# Nanobody substitutions against an archaeal YkgJ family protein

The site on this archaeal YkgJ family cysteine cluster protein posed a problem of mixed chemistry. Its helices and loops placed nonpolar side chains among charges and exposed backbone, so a nanobody had to cover oily surface without stranding polar groups away from water. All structures and binding effects here were computed, as judgments from a model's assessment of the interface, and none was measured.

Target sequence: MLSKKEIQKKLEKIYAKIPNFECKHCHECEGPIIWFKPEEIMIRDYLEKNNMQYIKWTKEEFQKNKNKCPYLKNDRCSIYPVRPIVCRLQGTTEDLPCKHNKKILLTKKQVDEIKKEYEQLLREVDGIGVIYSTKKYQ

Starting nanobody: QVQLVESGGGLVQAGGSLRLSCAASGFRSRRGLMAWYRQAPGKEREWVAAIDGFFDIKKYADSVKGRFTISRDNAKNTVYLQMNSLKPEDTAVYYCYVALSLGYWGQGTQVTVSA

This is the structural model for those sequences.
Amino acid sequence: MLSKKEIQKKLEKIYAKIPNFECKHCHECEGPIIWFKPEEIMIRDYLEKNNMQYIKWTKEEFQKNKNKCPYLKNDRCSIYPVRPIVCRLQGTTEDLPCKHNKKILLTKKQVDEIKKEYEQLLREVDGIGVIYSTKKYQ
Amino acid sequence: QVQLVESGGGLVQAGGSLRLSCAASGFRSRRGLMAWYRQAPGKEREWVAAIDGFFDIKKYADSVKGRFTISRDNAKNTVYLQMNSLKPEDTAVYYCYVALSLGYWGQGTQVTVSA
Repeated sequence: MLSKKEIQKKLEKIYAKIPNFECKHCHECEGPIIWFKPEEIMIRDYLEKNNMQYIKWTKEEFQKNKNKCPYLKNDRCSIYPVRPIVCRLQGTTEDLPCKHNKKILLTKKQVDEIKKEYEQLLREVDGIGVIYSTKKYQ
Repeated sequence: QVQLVESGGGLVQAGGSLRLSCAASGFRSRRGLMAWYRQAPGKEREWVAAIDGFFDIKKYADSVKGRFTISRDNAKNTVYLQMNSLKPEDTAVYYCYVALSLGYWGQGTQVTVSA
């Protein structure tokens, strides 16, 4: 069974394969986010260490906040160091495009390799089929 | 405008198979959750299966595990539910659900499994 520290190390190795680009902070890719157990562990640990609340919004709360992310504070992600993998992939792949980045930063093959490694990590932590989100689903 | 249209329901004998389809329009569901629910007469709507929009990670209700398979085709923006070894207790209206910024439901398709 992997420790919390081992899970974090494995997830960080996956993250290191995802290139950065200059985000323009338009917030158009914001909204409800889905993640899985490895990220949940990192997010919970980060929130506790920083005395921050774990946030899940209702449908009505998302509507009131123009469908932006609950962790958006002062035009920036308040959990940036531990943001879910889909938030890191946003703008780097053709399946998660950003209008402000027209370069393909990851090939389909590279994305498939990242998906395989991430799925393997999910199996190692018994996380297949468990979903977490910024949204309360009813 | 998001629209979900289910099809593929019908009448089938126990032990038979059906394939449901949910054609989606008005969105790209790369980050959301797509799911099937069902509602039998006099019962509450219950979750059946789900698939995430990016990784294709799947989850099933215990009552259908091993018999039902969820899948999707990004090119057709369509989610499928393959239902095998059908039982009379699978009789229900099956609903497609997409969880994006808002939740969206299809109109439902009737599945009737006769003994």

Numbering ran sequentially along each chain, with no antibody scheme. Each mutant was made from and compared with the parent, the best design up to that point.

## S101F

In CDR3, the binder's Ser101 lay against target Pro32 and Asn67, and its backbone hydrogen-bonded to target Lys135. Phenylalanine here was predicted to impair binding. The mutant could not be placed on the target with confidence, perhaps because a large ring did not fit where serine had.

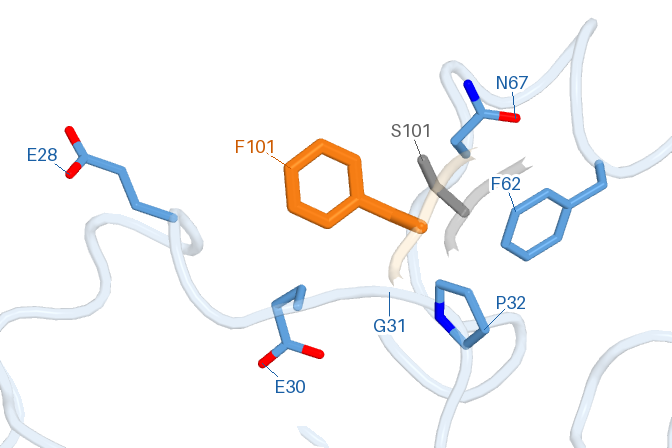
S101F near target Pro32, Phe62 and Asn67, with the old side chain gray, the new one orange and target residues blue. Dashes in these pictures mark polar contacts in a single prediction; the discussion ignores those that don't recur across predictions.

## R30W, R31S and K58T

In CDR1, Arg30 formed a salt bridge with target Asp95, while Arg31 touched target Leu96 and hydrogen-bonded to Gln90 and the Cys29 backbone. Lys58 in CDR2 only grazed target Gly129. With all three replaced, predicted affinity was much lower, and no reliable binding mode emerged. Losing both arginines was a plausible cause, though the effects could not be separated.

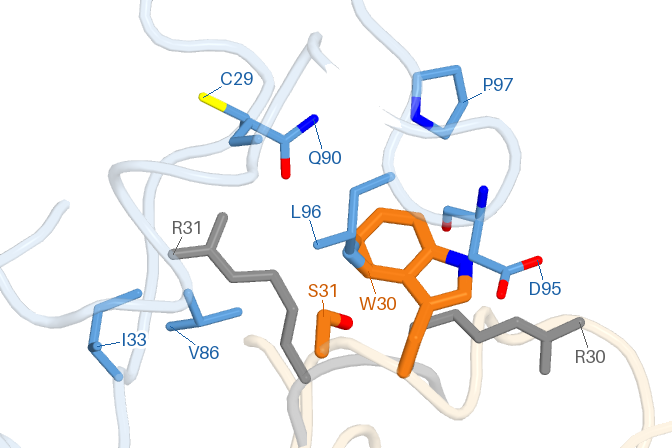
R30W and R31S near target Cys29, Gln90, Asp95 and Leu96.

## I57S

Ile57 in CDR2 rested on target Phe36 and Leu122. Changing it to serine was expected to hurt considerably, and the complex became uncertain. A short, polar side chain probably could not cover these two hydrophobic residues.

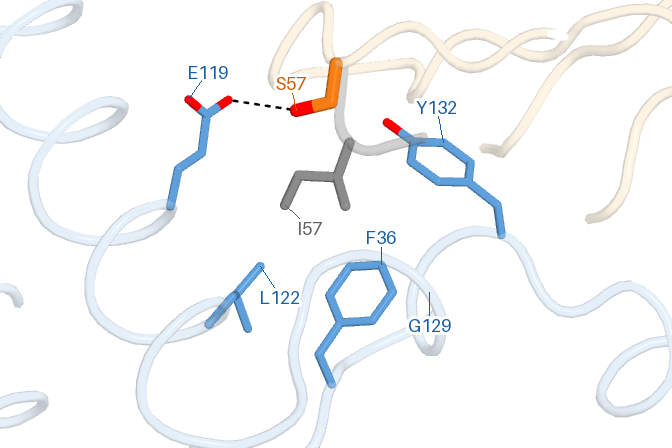
I57S near target Phe36, Glu119 and Leu122.

## I57L

The same isoleucine, against target Phe36 and Leu122, was exchanged for its isomer leucine. Predicted binding was essentially unchanged, so the parent was retained. Leu57 kept both partners and reached target Glu119. The nanobody shifted, bringing its Ser101 onto target Phe62 and breaking the bond from Arg31 to the target's Cys29 backbone. Nonpolar bulk seemed to matter more here than exact branching.

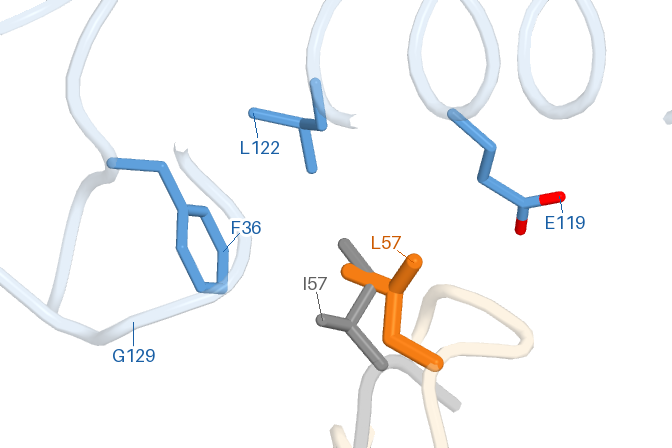
I57L near target Phe36, Glu119 and Leu122.

## R30D

This substitution reversed the charge of binder Arg30, the salt-bridge partner of target Asp95. It was predicted to diminish binding and gave no dependable placement. Two facing carboxylates would likely have repelled each other.

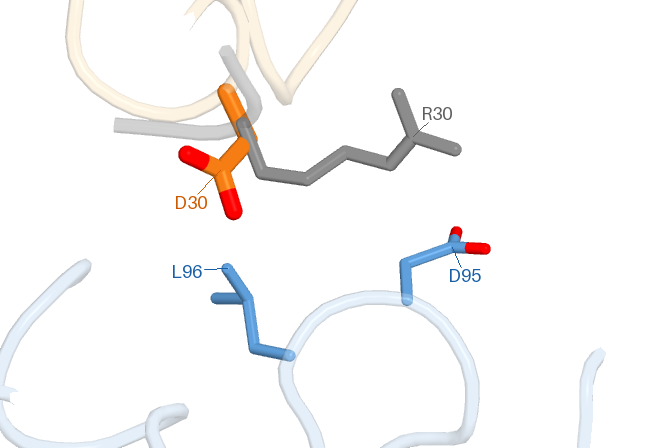
R30D near target Asp95 and Leu96.

## L100S

Leu100 in CDR3 only brushed target Pro32. With serine there, predicted binding was improved, and this mutant became the parent.

Ser100 itself made just light contact with target Gly31 and Pro32. The gains lay elsewhere: binder Phe54 added target Thr93 and Val111 to its partners, and binder Tyr97 hydrogen-bonded to target Lys135. Removing a bulky, little-used side chain may have let the nanobody settle more closely.

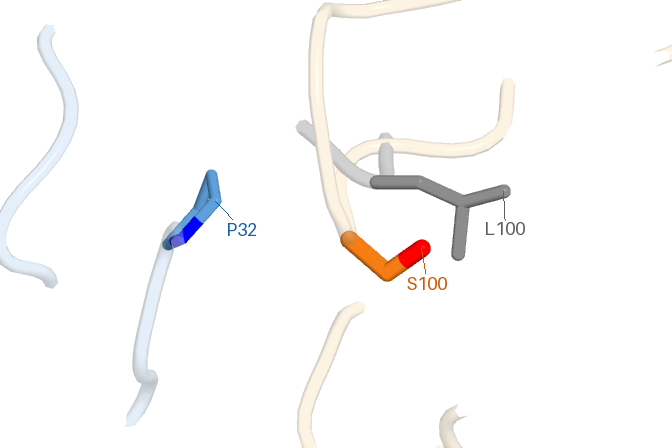
L100S near target Pro32.

## L102Y

Leu102 in CDR3 lay against target Gln63 in the new parent. Tyrosine in its place was expected to hurt. The ring scarcely reached target Asn67, and binder Asp52 lost contact with target Phe36, suggesting that the larger residue disturbed the fit without finding a surface of its own.

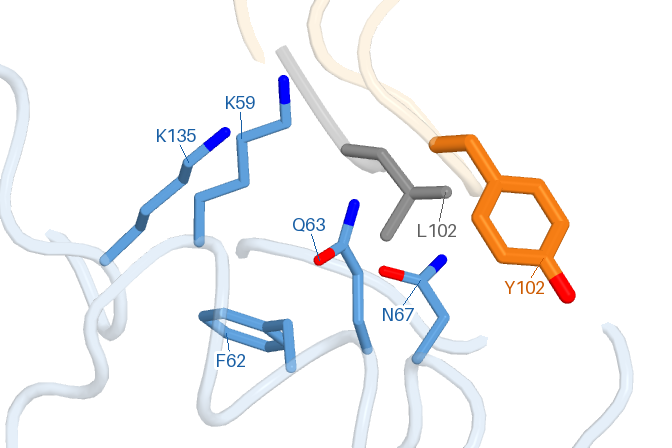
L102Y near target Phe62, Gln63 and Asn67.

## R31G, K59S and L102D

Besides bonding to target Cys29 and Gln90, binder Arg31 now lay along target Ile33, Val86 and Leu96. The binder's Lys59, in CDR2, hydrogen-bonded to the target's Gly129 backbone, and Leu102 touched target Gln63. Replacing the three together reduced predicted binding.

Gly31 merely skimmed target Ile34, and Ser59 touched Gly129 without the hydrogen bond. Asp102 formed salt bridges with the target's Lys59 and Lys135, and binder Ile57 gained target Tyr118. These gains may have been too small to repay emptying the space around position 31, although no substitution was isolated.

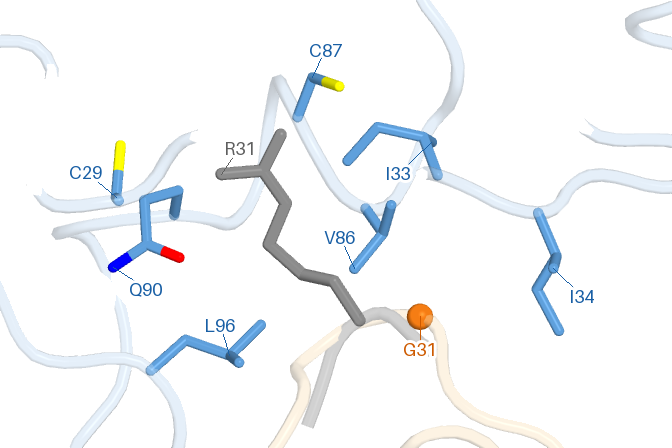
R31G near target Cys29, Ile33, Val86, Gln90 and Leu96.

## F54Y, I57T and S101R

Phe54 in CDR2 nestled among target Leu89, Thr93, Asp95, Leu96, Val111 and Lys115, with a backbone hydrogen bond to the last. Ile57 touched target Phe36, Leu122 and Ile128, while Ser101 grazed target Pro32, Asn67 and Lys135.

The triple substitution was predicted to impair binding severely and left no trustworthy complex. It brought hydroxyls into two largely nonpolar contacts and a long, charged side chain to position 101, any of which might have been responsible.

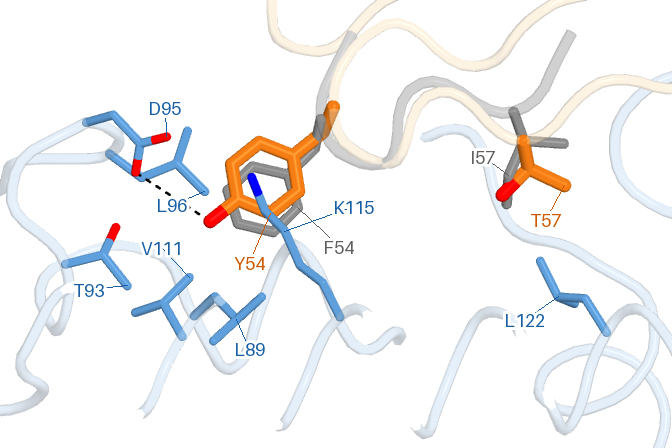
F54Y and I57T near target Leu89, Leu96, Val111, Lys115 and Leu122.

## R31Y

Binder Arg31 hydrogen-bonded to target Gln90 and the Cys29 backbone and lay along Ile33, Val86 and Leu96. With tyrosine there, predicted affinity was far lower.

Tyr31 kept target Ile33, Val86 and the Gln90 bond but lost Cys29 and Leu96. Binder Leu102 gained target Lys59, whereas Phe54 lost target Thr93, Asp95 and Val111. In this parent, accommodating the rigid ring apparently drew Phe54 partly out of its pocket.

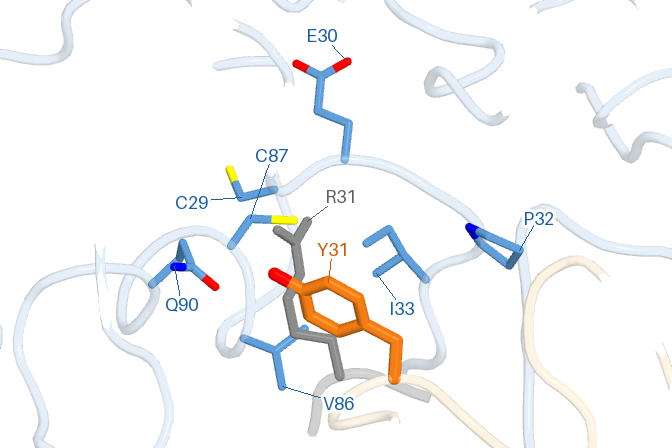
R31Y near target Cys29, Ile33, Val86 and Gln90.

## F54E

Glutamate replaced binder Phe54 in the pocket that included target Leu89, Asp95, Leu96, Val111 and Lys115. Predicted binding was sharply reduced, with no convincing placement. Despite the nearby lysine, burying a carboxylate among nonpolar residues and beside Asp95 was probably costly.

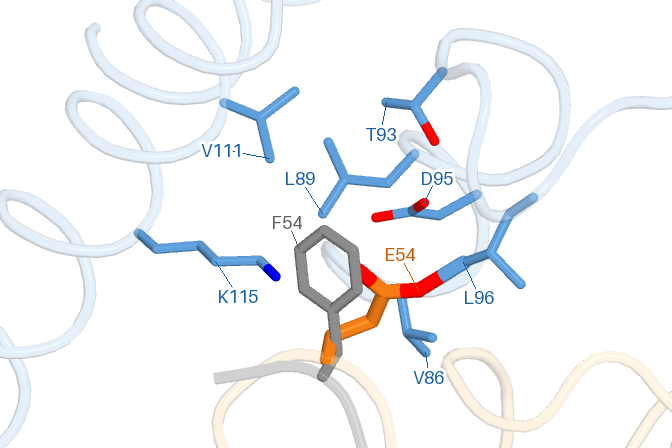
F54E near target Leu89, Asp95, Leu96, Val111 and Lys115.

## D52L, K59S and G103D

In CDR2, Asp52 sat against target Phe36, and the binder's Lys59 bonded to the target's Gly129 backbone. Gly103 in CDR3 lightly touched the target's Lys59 and Lys135. Together, the substitutions were predicted to boost binding, and all three passed into the next parent.

The nanobody shifted. Leu52 stayed on Phe36, Ser59 met target Ile128 and Ile131 and bonded to the Ile128 backbone, and Asp103 only grazed target Lys59 and Lys136. Binder Arg30 gained a bond to the target's Asp95 backbone, and framework Trp47 reached target Tyr132. Binder Ile57 traded target Phe36 and Leu122 for Glu119, and Tyr97 lost its bond to target Lys135. Leucine plausibly suited an aromatic neighbor better than aspartate had, but no single substitution could be credited.

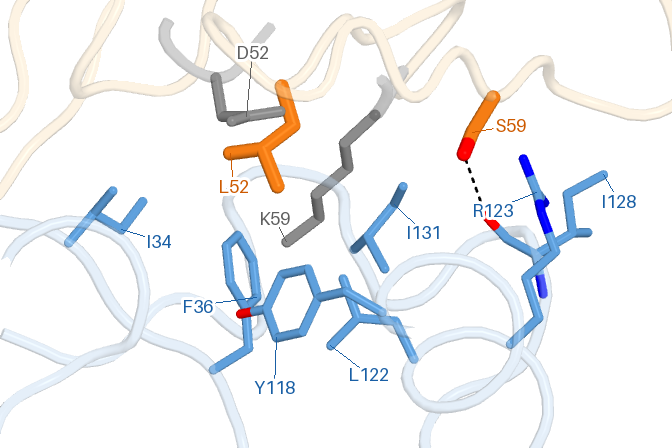
D52L and K59S near target Phe36, Ile128 and Ile131.

## Y104A

Tyr104 in CDR3 lay against the target's Lys59. Trimming it to alanine was expected to hurt badly. Ala104 had no lasting target contact, and binder Ile57 lost target Ile131. The ring may have supported the lysine's hydrocarbon stem and also steadied CDR3.

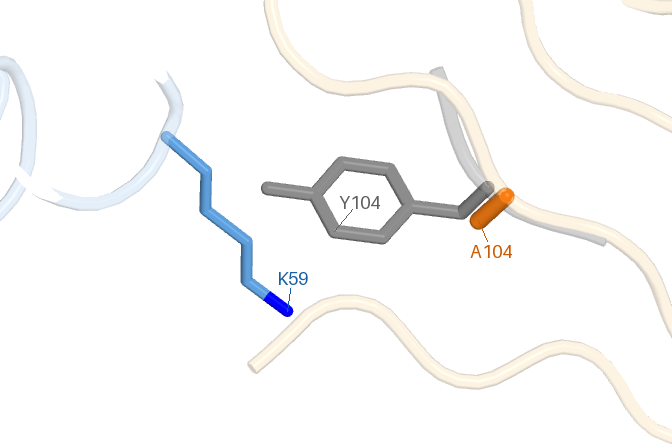
Y104A near target Lys59.

## R31Y, L33F and Y97S

In this parent, Arg31 touched target Val86 and bonded to Gln90. Leu33 in CDR1 brushed target Ile34 and Ile131, and Tyr97 in CDR3 brushed target Lys136. Changing all three was predicted to diminish binding greatly.

Phe33 pressed on target Ile34, Ile131, Tyr132 and Lys136, but Tyr31 made only glancing contacts and Ser97 made no steady ones. Binder Arg30 lost its bond to the target's Asp95 backbone, while Ser100 and Ser101 left target Pro32 and Phe62, respectively. Added bulk at 33 or lost support at 97 could have displaced the loops.

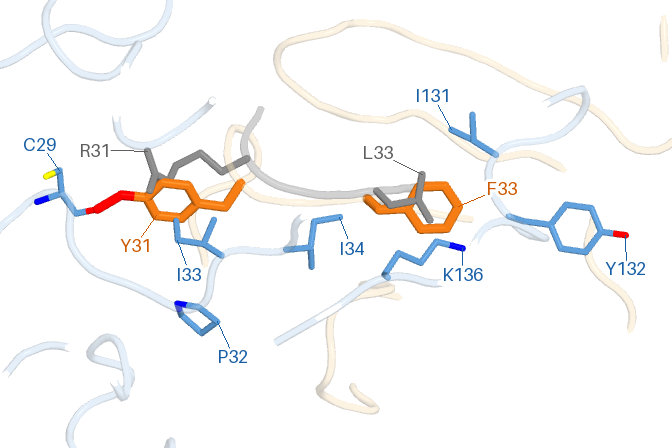
R31Y and L33F near target Pro32, Ile34, Ile131 and Tyr132.

## R31Y on the parent carrying D52L, K59S and G103D

Tyrosine alone replaced binder Arg31, which touched target Val86 and bonded to Gln90. Predicted affinity was higher, and the mutant became the parent.

Tyr31 kept the Gln90 bond and fitted against target Ile33, Val86, Gln90 and Leu96. The same substitution had been strongly unfavorable in the earlier parent, where arginine had more contacts to lose. After the nanobody shifted, the ring apparently could fill this space without dislodging Phe54. The result also pointed to L33F, Y97S or their interplay with Tyr31 as the trouble in the preceding mutant.

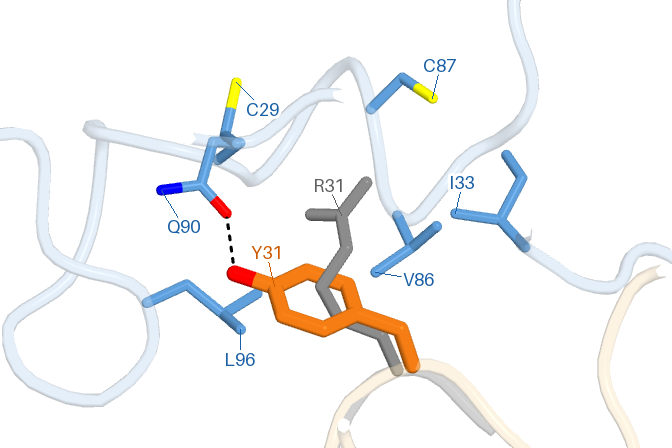
R31Y near target Ile33, Val86, Gln90 and Leu96.

## L33W

Binder Leu33, in light contact with target Ile34 and Ile131, was enlarged to tryptophan. This was predicted to impair binding substantially.

Trp33 reached target Phe36, Ile131 and Thr134. However, binder Ser100 lost target Pro32 and Ile33, and Ser101 lost its backbone-to-backbone hydrogen bond with target Ile33. The indole probably acted as a wedge, holding CDR3 away from that loop.

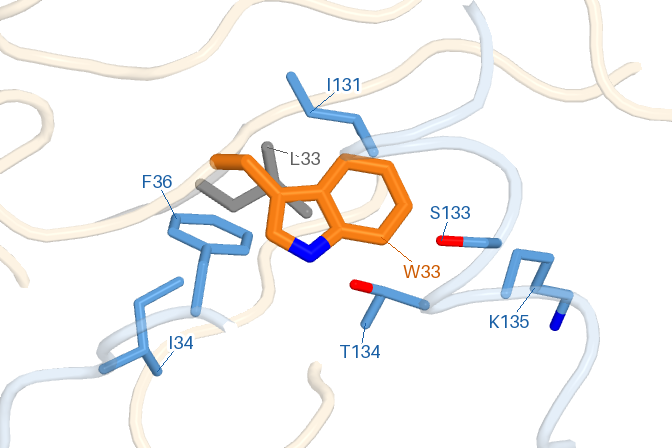
L33W near target Ile34, Phe36, Ile131 and Thr134.

## R31Y, D52L, K59S, L100S and G103D together

The best design carried these five substitutions. Its predicted binding was greatly improved over the start, although confidence in the modelled interface was only moderate.

Final nanobody: QVQLVESGGGLVQAGGSLRLSCAASGFRSRYGLMAWYRQAPGKEREWVAAILGFFDIKSYADSVKGRFTISRDNAKNTVYLQMNSLKPEDTAVYYCYVASSLDYWGQGTQVTVSA

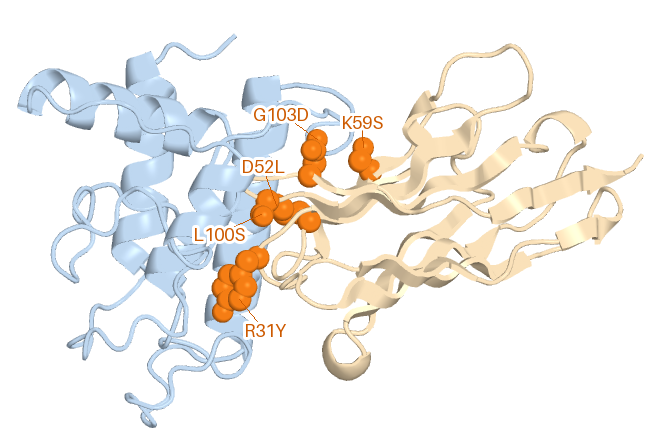
The final complex, with the target pale blue, the binder pale orange and side chains that differed from the start as orange spheres.

## What the predictions favored at this site

The predictions favored a nonpolar CDR2. Phe54 filled the pocket around target Leu89, Leu96 and Val111, while Phe55, never varied, covered target Ile85, Leu89 and Tyr118. Position 57 suited isoleucine or leucine, and Leu52, adopted as part of a group, lay on target Phe36 and Ile131.

In CDR1, arginine was preferred at 30, beside target Asp95. Position 31 suited a large side chain that could bond to target Gln90 and cover Val86, with tyrosine favored only after the nanobody had shifted. In CDR3, small serines at 100 and 101 lay close to target Pro32 and Ile33, and Leu102 and Tyr104 were both preferred to their tested replacements.

The changes to avoid were acids at binder positions 30 and 54, a small polar residue at 57, aromatic bulk at 33, 101 or 102, and loss of the ring at 104. Extra contacts at one position were a poor bargain when they cost the fit of another loop.